Mutations in a nanobody designed against a Paenibacillus BsuPI domain protein

A binding site built mostly from β-strands poses a mixed chemical problem. This one, on the intracellular proteinase inhibitor BsuPI domain-containing protein from Paenibacillus, sets valines, an isoleucine and a methionine beside histidines, tyrosines and polar backbone groups. A binder has to cover the greasy surface without stranding those polar groups away from water. All the structures and binding outcomes described here came from a structure prediction model, and none was measured.

The target sequence, possibly one domain of the full protein, was: MPKYTHANSANEGTFTPFLITDKEVVLTSVIAMHVSPGNRIILQMEVGWEKPMNWDMGEIEIVLRKDAPDGPVVYWTLESCFVSAHTIVEQVEIGENPVHVYYLSVLSSEHRAIIVGPYLLKCTVME

The starting nanobody was: QVQLQESGGGLVQAGGSLRLSCAASGNISSNDYMGWYRQAPGKEREFVAAIASDGDPDYADSVKGRFTISRDNAKNTVYLQMNSLKPEDTAVYYCASYLFAYWGQGTQVTVSS

Here is the predicted structure of the unmutated complex.
Amino acid sequence: MPKYTHANSANEGTFTPFLITDKEVVLTSVIAMHVSPGNRIILQMEVGWEKPMNWDMGEIEIVLRKDAPDGPVVYWTLESCFVSAHTIVEQVEIGENPVHVYYLSVLSSEHRAIIVGPYLLKCTVME
Amino acid sequence: QVQLQESGGGLVQAGGSLRLSCAASGNISSNDYMGWYRQAPGKEREFVAAIASDGDPDYADSVKGRFTISRDNAKNTVYLQMNSLKPEDTAVYYCASYLFAYWGQGTQVTVSS
């Protein structure tokens, strides 16, 4: 049973698409409040991205960090695409403190990804 | 470029009250969730209270009913009203901006028996 939810997103067309590099970039963040120890926190992530024209295949790393933008990584994935992708992934965390913050970030070590949107980070605190 | 500045700490007797303020530079306070943490010597930093951008508060069990967090978005300032203070509330109190991940330098609160 959900007791708290918070989401941040950016729709396609609301920002200028940008190339990401090997330097990690925070796209957005969310906060989980009213957390009791042991509550499940469901983190839903969406990233719309495409390959740059000068590559045969796009490549992106999607990272979820806990409590600080440079905090512990609690989810990581490496994704590829031939043209574009709308990557949708989910992570479940266990609450320890009344407040937790999560940061959705991205990077591409060989500069093979352009962020075009939409992107979304949503947390849901379950009793 | 963003700074959080706490004020209002001091020495107070048990049972007394203090009001802490946290002034934020820039527009972060009005769009962010804000909170207070505290750290006593030799202990880990612990959560005290948080307030959503719309004013929805949350509190640690140890302070619920005694402390009240509030915000004035026009002044980019967050407050912590601390009533019925106890010696165990003695700590350095830190203000935090959650989504933008900024911390203040802290203000000392000392509660004497």
């Amino acid at each position: 049973m959900p007791k708290y939810t918070h989401a941040n997103s950016a729709n396609e067309g609301t920002f200028t698409p940008f190339l990401i590099t090997d330097k990690e970039v925070v796209l957005t963040s969310v906060i989980a409040m009213h957390v009791s120890p042991g509550n499940r926190i469901i983190l839903q992530m969406e990233v719309g991205w495409e390959k740059p024209m000068n590559w045969d295949m796009g490549e992106i790393e999607i990272v979820l960090r806990k409590d600080a933008p440079d905090g512990p990584v609690v989810y990581w994935t490496l994704e590829s695409c031939f043209v574009s992708a709308h990557t949708i992934v989910e992570q479940v965390e266990i609450g320890e403190n009344p407040v937790h913050v999560y940061y959705l970030s991205v990077l591409s070590s060989e500069h093979r990804a352009i962020i075009v949107g939409p992107y979304l980070l949503k947390c849901t605190v379950m009793e | 470029q963003v700074q959080l500045q706490e004020s209002g700490g001091g020495l107070v007797q048990a049972g007394g009250s203090l009001r802490l303020s946290c002034a934020a530079s820039g527009n972060i306070s009005s769009n962010d969730y804000m909170g207070w943490y505290r750290q006593a010597p030799g202990k880990e930093r612990e959560f005290v209270a948080a307030i959503a951008s719309d004013g929805d508060p949350d509190y640690a069990d140890s302070v619920k009913g005694r402390f009240t967090i509030s915000r004035d978005n026009a002044k980019n300032t967050v407050y912590l009203q601390m009533n019925s203070l106890k010696p165990e509330d003695t700590a350095v109190y830190y203000c935090a901006s959650y989504l933008f991940a900024y911390w203040g330098q802290g203000t000392q609160v000392t509660v004497s028996s």

Residues are numbered sequentially along each chain, with no antibody numbering scheme. At the start, binder Y33 in CDR1 hydrogen-bonded to target Y4 and lay against H6, I31 and M33, while framework F47 covered target P98 and V99. In CDR2, D56 and D58 both hydrogen-bonded to target H34. CDR3 placed Y98 and L99 on the target's strands and A101 against target P69. Each mutant was compared with its parent, the best design up to that point.

D56S, in CDR2, was predicted to weaken binding greatly. The aspartate had hydrogen-bonded to H34 in a target loop, and with serine the model could no longer place the nanobody with confidence. Serine is shorter and uncharged, so it was probably a poor substitute as a partner for the imidazole.

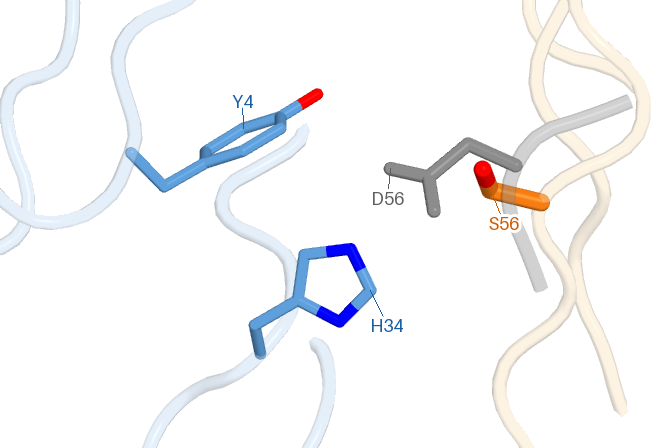
D56S near target Y4 and H34, with the old side chain in gray, the new one in orange and target residues in blue. Throughout, dashed lines are the polar contacts of just the one model drawn; the description keeps to bonds found in a majority of the models.

With L99G, in CDR3, predicted affinity fell steeply. The leucine had rested on target H6, S29, V30 and I31, whereas the mutant had no reliable docked position. Glycine removes the whole side chain and loosens the backbone, and either effect could have contributed.

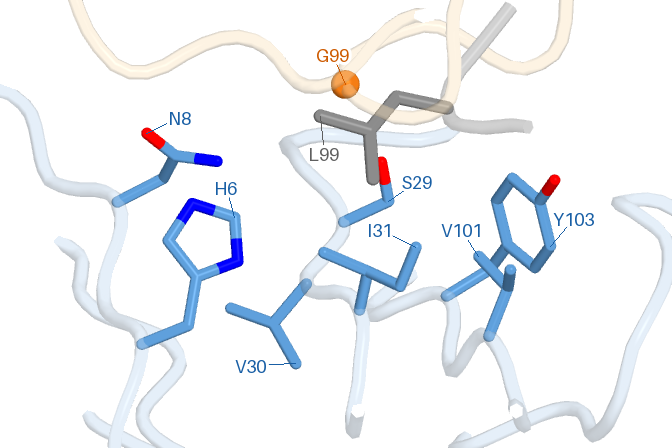
L99G with target H6, N8, S29, V30, I31, V101 and Y103.

Y98N, one residue earlier, made the nanobody far less likely to bind, by the model. The tyrosine had covered target I31, V99 and V101 while its backbone hydrogen-bonded to target Y103. No convincing complex emerged with asparagine, whose small polar amide was presumably ill suited to that hydrocarbon patch.

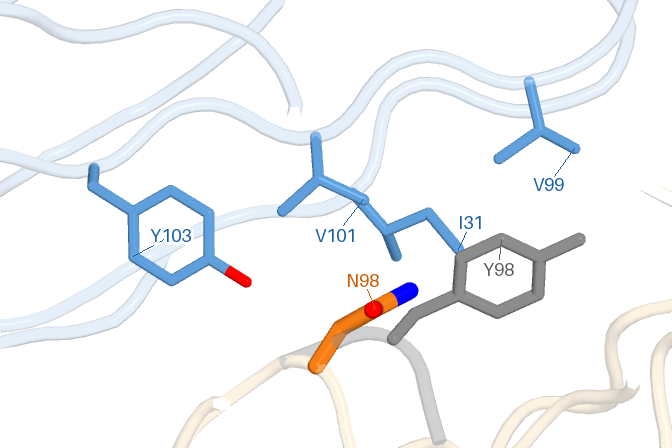
Y98N beside target I31, V99, V101 and Y103.

D56E was predicted to be very harmful. Glutamate kept the charge of the aspartate that had bonded to target H34, yet the binding mode became uncertain. Taken with the serine result, this suggested that the position needed a carboxylate at a particular reach, with little allowance for an extra methylene.

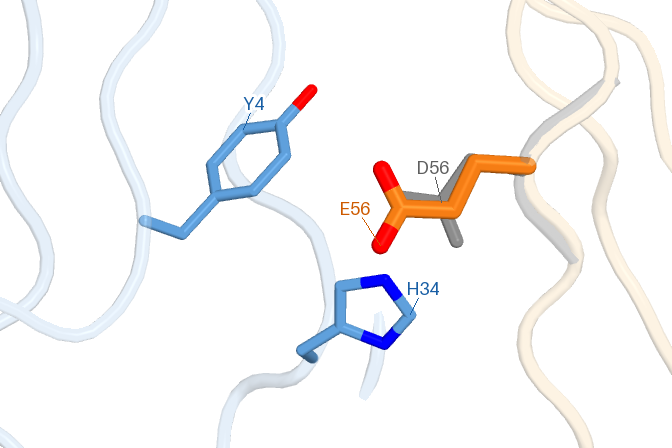
D56E laid onto the parent's pose, near target Y4 and H34.

Y98H lowered predicted affinity. Histidine retained an aromatic ring where tyrosine had met target I31, V99 and V101, but the model did not settle on an arrangement for the complex. An imidazole is smaller and more polar than a phenol, and may have been too hydrophilic for those neighbors.

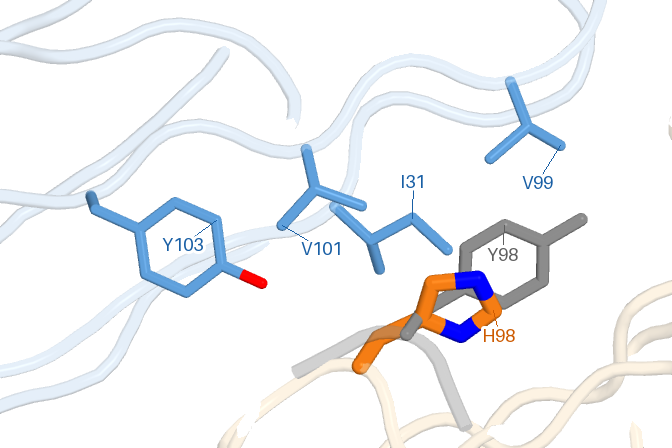
Y98H with target I31, V99, V101 and Y103.

L99H was predicted to weaken binding severely. The leucine's contacts with target H6 and the S29 to I31 stretch gave way to a complex too uncertain to interpret. A flat, polar ring probably could not reproduce the fit of a branched hydrocarbon, and the starting design remained the parent.

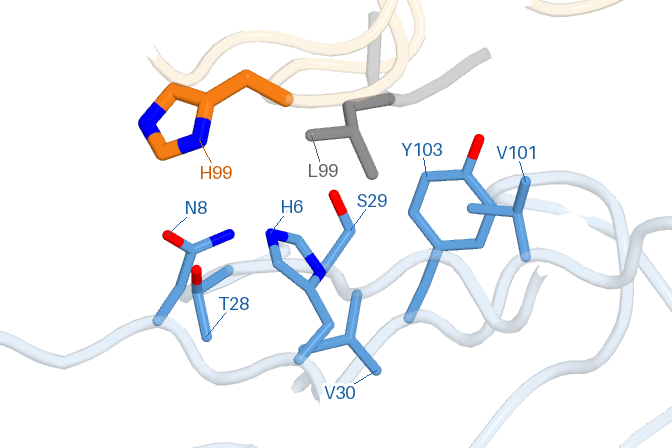
L99H among target H6, N8, T28, S29, V30, V101 and Y103.

With Y98L, predicted affinity rose sharply. Leucine kept the packing against target I31 and V101 and the backbone hydrogen bond to target Y103, while giving up the tyrosine's contact with target V99. The contacts alone did not explain so large a gain. A compact aliphatic side chain may simply have sat better on an aliphatic patch, with no polar group to accommodate. This mutant became the parent.

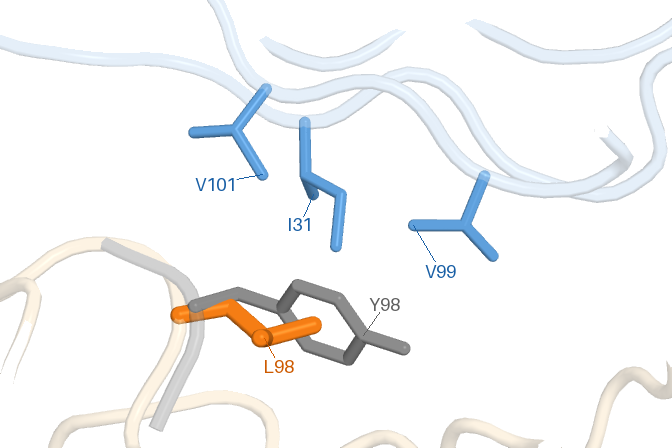
Y98L beside target I31, V99 and V101.

L99F, made on that new parent, was far less likely to bind, by the model. In the parent, binder L99 lay against target H6, S29, V30 and I31 and also formed a backbone hydrogen bond to S29. Phenylalanine left the docking unresolved. Since it is also hydrophobic, its larger size and rigid ring were the likelier difficulty.

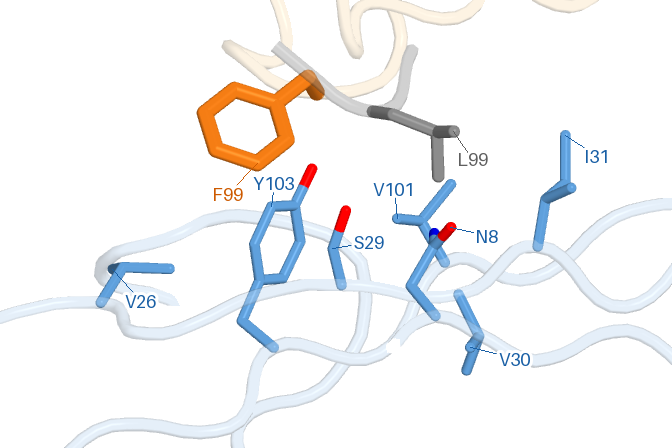
L99F with target N8, V26, S29, V30, I31, V101 and Y103.

A52L, in CDR2, was predicted to be very harmful. The alanine had made no consistent contact with the target. Leucine reached target M33, and binder D58 picked up a contact with that methionine as well. The added contacts did not account for the loss, though the larger side chain might have crowded its own neighbors in the binder.

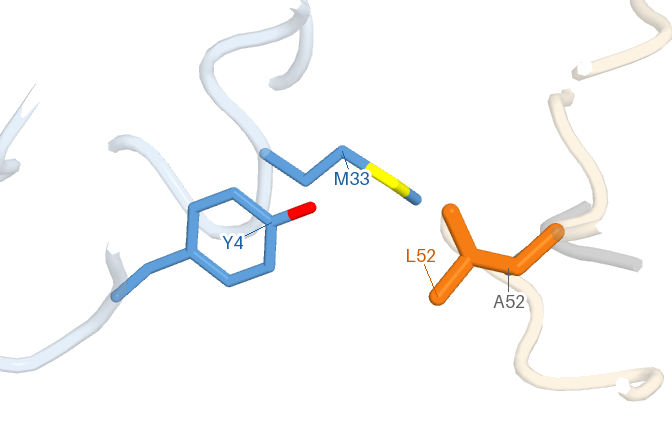
A52L near target Y4 and M33.

L99I brought a large fall in predicted affinity. Isoleucine still touched target I31, but lost the leucine's packing on H6, S29 and V30 and its backbone hydrogen bond to S29. Because the two residues are isomers, this pointed to shape. Branching at the β-carbon puts bulk next to the main chain, which could have held the loop away from the target strand.

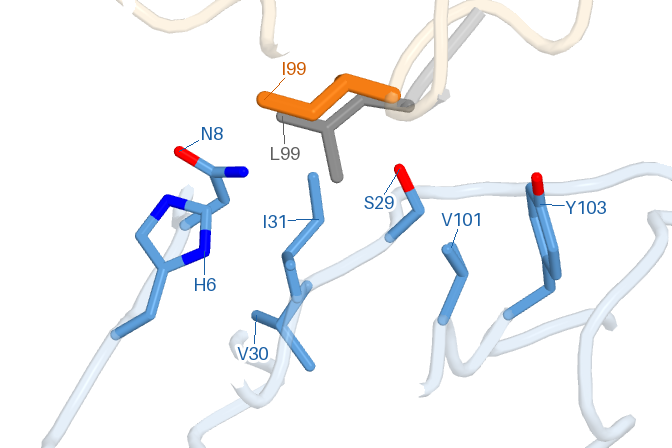
L99I among target H6, N8, S29, V30, I31, V101 and Y103.

L99Q was predicted to weaken binding greatly. Where leucine had supplied both packing and a backbone bond to target S29, glutamine gave no trustworthy placement of the nanobody. Its amide is costly to take out of water, and probably found too little compensation there.

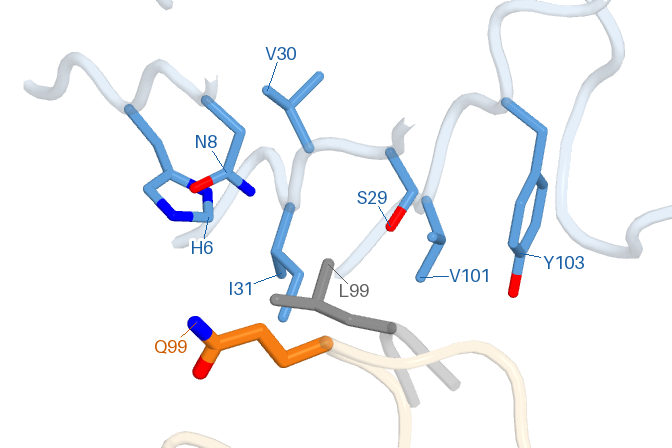
L99Q with target H6, N8, S29, V30, I31, V101 and Y103.

The L98F mutant was less likely to bind than its parent, by the model. Phenylalanine preserved the contacts with target I31 and V101 and the backbone bond to target Y103, and binder Y33 gained packing against target H6. Nothing in those contacts explained the decline. Still, leucine had now outperformed tyrosine, histidine and phenylalanine, suggesting that the patch preferred an aliphatic side chain to a ring.

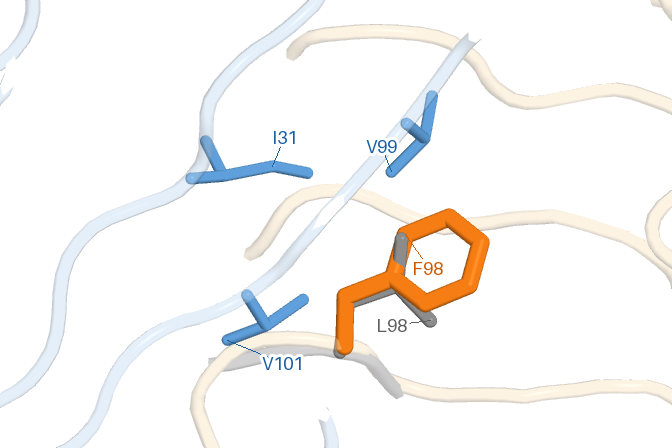
L98F beside target I31, V99 and V101.

With A50S, in CDR2, predicted affinity dropped steeply. The alanine had packed against target V99, which serine only grazed. The change added just a hydroxyl, but placing it beside a valine may have carried a desolvation cost and spoiled a small, close hydrophobic contact.

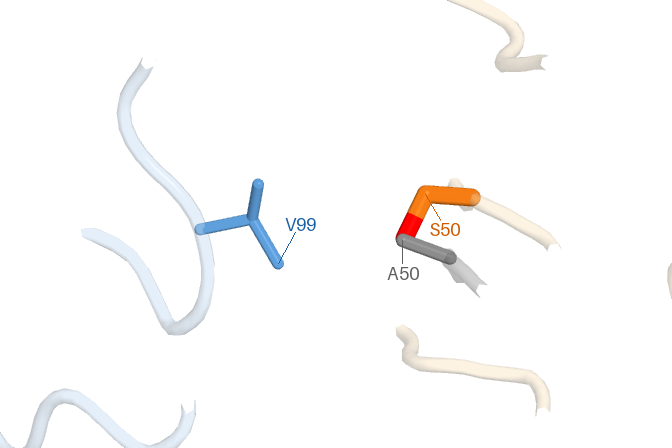
A50S next to target V99.

Y33M, in CDR1, was predicted to be harmful. The parent's tyrosine had hydrogen-bonded to target Y4 and rested on I31 and M33. Methionine kept that packing and reached target V99, but the hydrogen bond disappeared, and binder L98 lost its contact with target I31. The extra hydrophobic reach apparently did not make up for the ring and its hydroxyl.

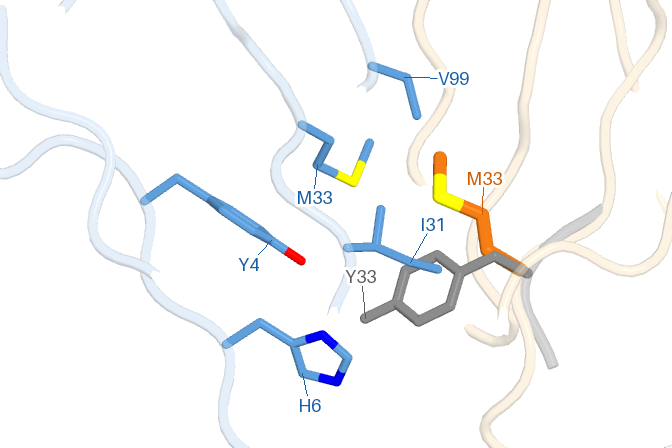
Y33M with target Y4, H6, I31, M33 and V99.

A101Y, in CDR3, was predicted to strengthen binding. The parent's alanine touched target P69 and Y103, and tyrosine kept both while extending to target A68. Elsewhere, binder Y33 gained packing on target Y4 and H6, and binder D58 on target M33. Aromatic rings pack well against proline, so the benefit may have come from fuller coverage of this loop, from better seating of the whole nanobody, or both. The mutation was carried forward alongside Y98L.

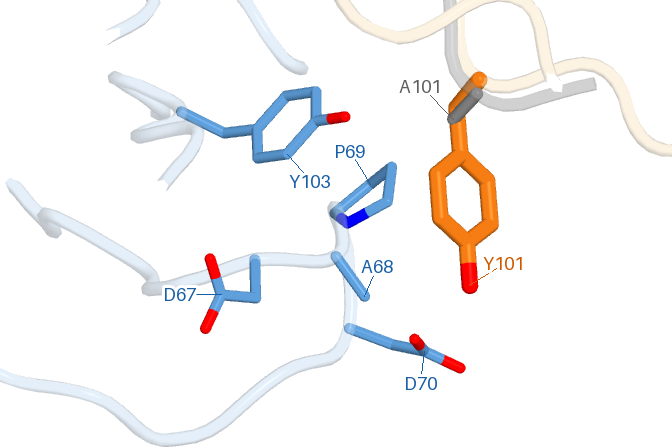
A101Y near target D67, A68, P69, D70 and Y103.

A52L, repeated on the doubly mutated parent, made binding far less likely, by the model. Here the alanine just brushed target M33, whereas leucine made no lasting target contact, and binder Y33 lost its packing on target Y4. Leucine had thus fared badly whether or not it reached the methionine, consistent with too little room for it in this part of the binder.

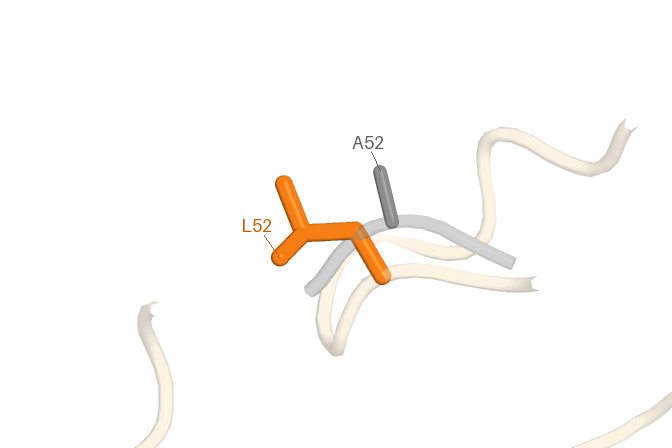
A52L, with no target residue close enough to be drawn.

L99F was also tried on this parent, and predicted affinity fell sharply. This time phenylalanine could be placed, and it touched target H6, S29, V30 and I31 just as leucine had. However, the backbone hydrogen bond to S29 was gone, and binder Y33 no longer packed against target Y4 or H6. The bulkier ring may have propped the two surfaces apart.

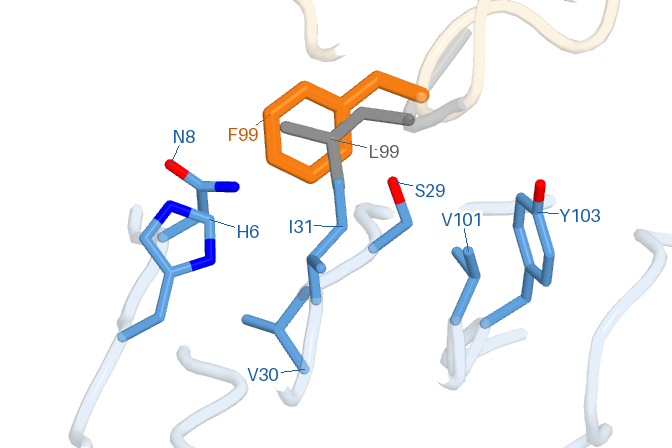
L99F among target H6, N8, S29, V30, I31, V101 and Y103.

P57A, in CDR2, was predicted to be harmless, leaving binding about unchanged. Proline and alanine both only skimmed target M33 and H34. Some packing was lost elsewhere, that of binder Y33 on target Y4, binder D58 on target M33 and binder L98 on target I31, without an evident cost. The proline ring seemed dispensable, but removing it offered no gain and the parent was retained.

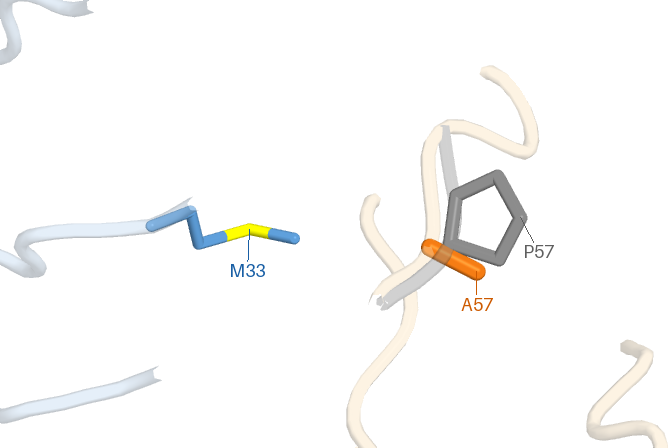
P57A beside target M33.

The best design overall carried Y98L and A101Y. Its interface was modelled with confidence, and it was far more likely to bind than the starting nanobody, by the model.

Its sequence was: QVQLQESGGGLVQAGGSLRLSCAASGNISSNDYMGWYRQAPGKEREFVAAIASDGDPDYADSVKGRFTISRDNAKNTVYLQMNSLKPEDTAVYYCASLLFYYWGQGTQVTVSS

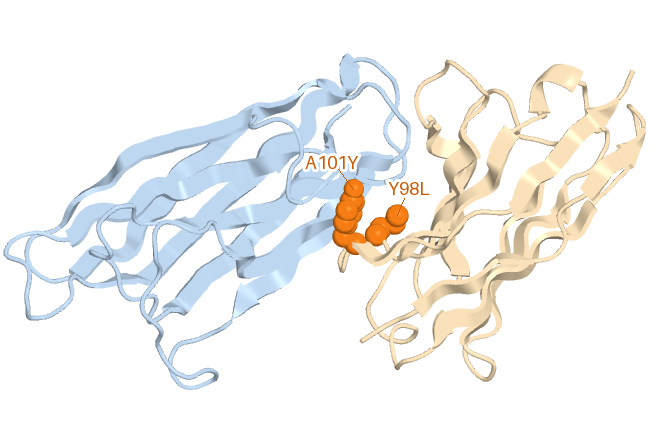
The whole final complex, with the target in pale blue, the binder in pale orange and the side chains that differ from the start as orange spheres.

The predictions favored a binder that met the target's strands with closely fitted aliphatic side chains. In CDR3, that meant leucine at 98, against target I31 with a backbone hydrogen bond to Y103, and leucine at 99, across target H6, S29, V30 and I31 with a backbone bond to S29. Polar or aromatic residues did worse at both positions, and 99 tolerated neither glycine nor even isoleucine. Added bulk was favored at binder position 101, where tyrosine covered target A68, P69 and Y103.

Around that core, the predictions favored tyrosine at binder position 33, bonding to target Y4, and aspartate at 56, bonding to target H34, where neither serine nor glutamate would serve. Binder D58 on target H34 and binder F47 on target P98 and V99 also belonged to the interface, though neither was varied. Binder position 57 accepted either proline or alanine, while 50 and 52 were best left as alanine, avoiding a hydroxyl at the first and the bulk of leucine at the second.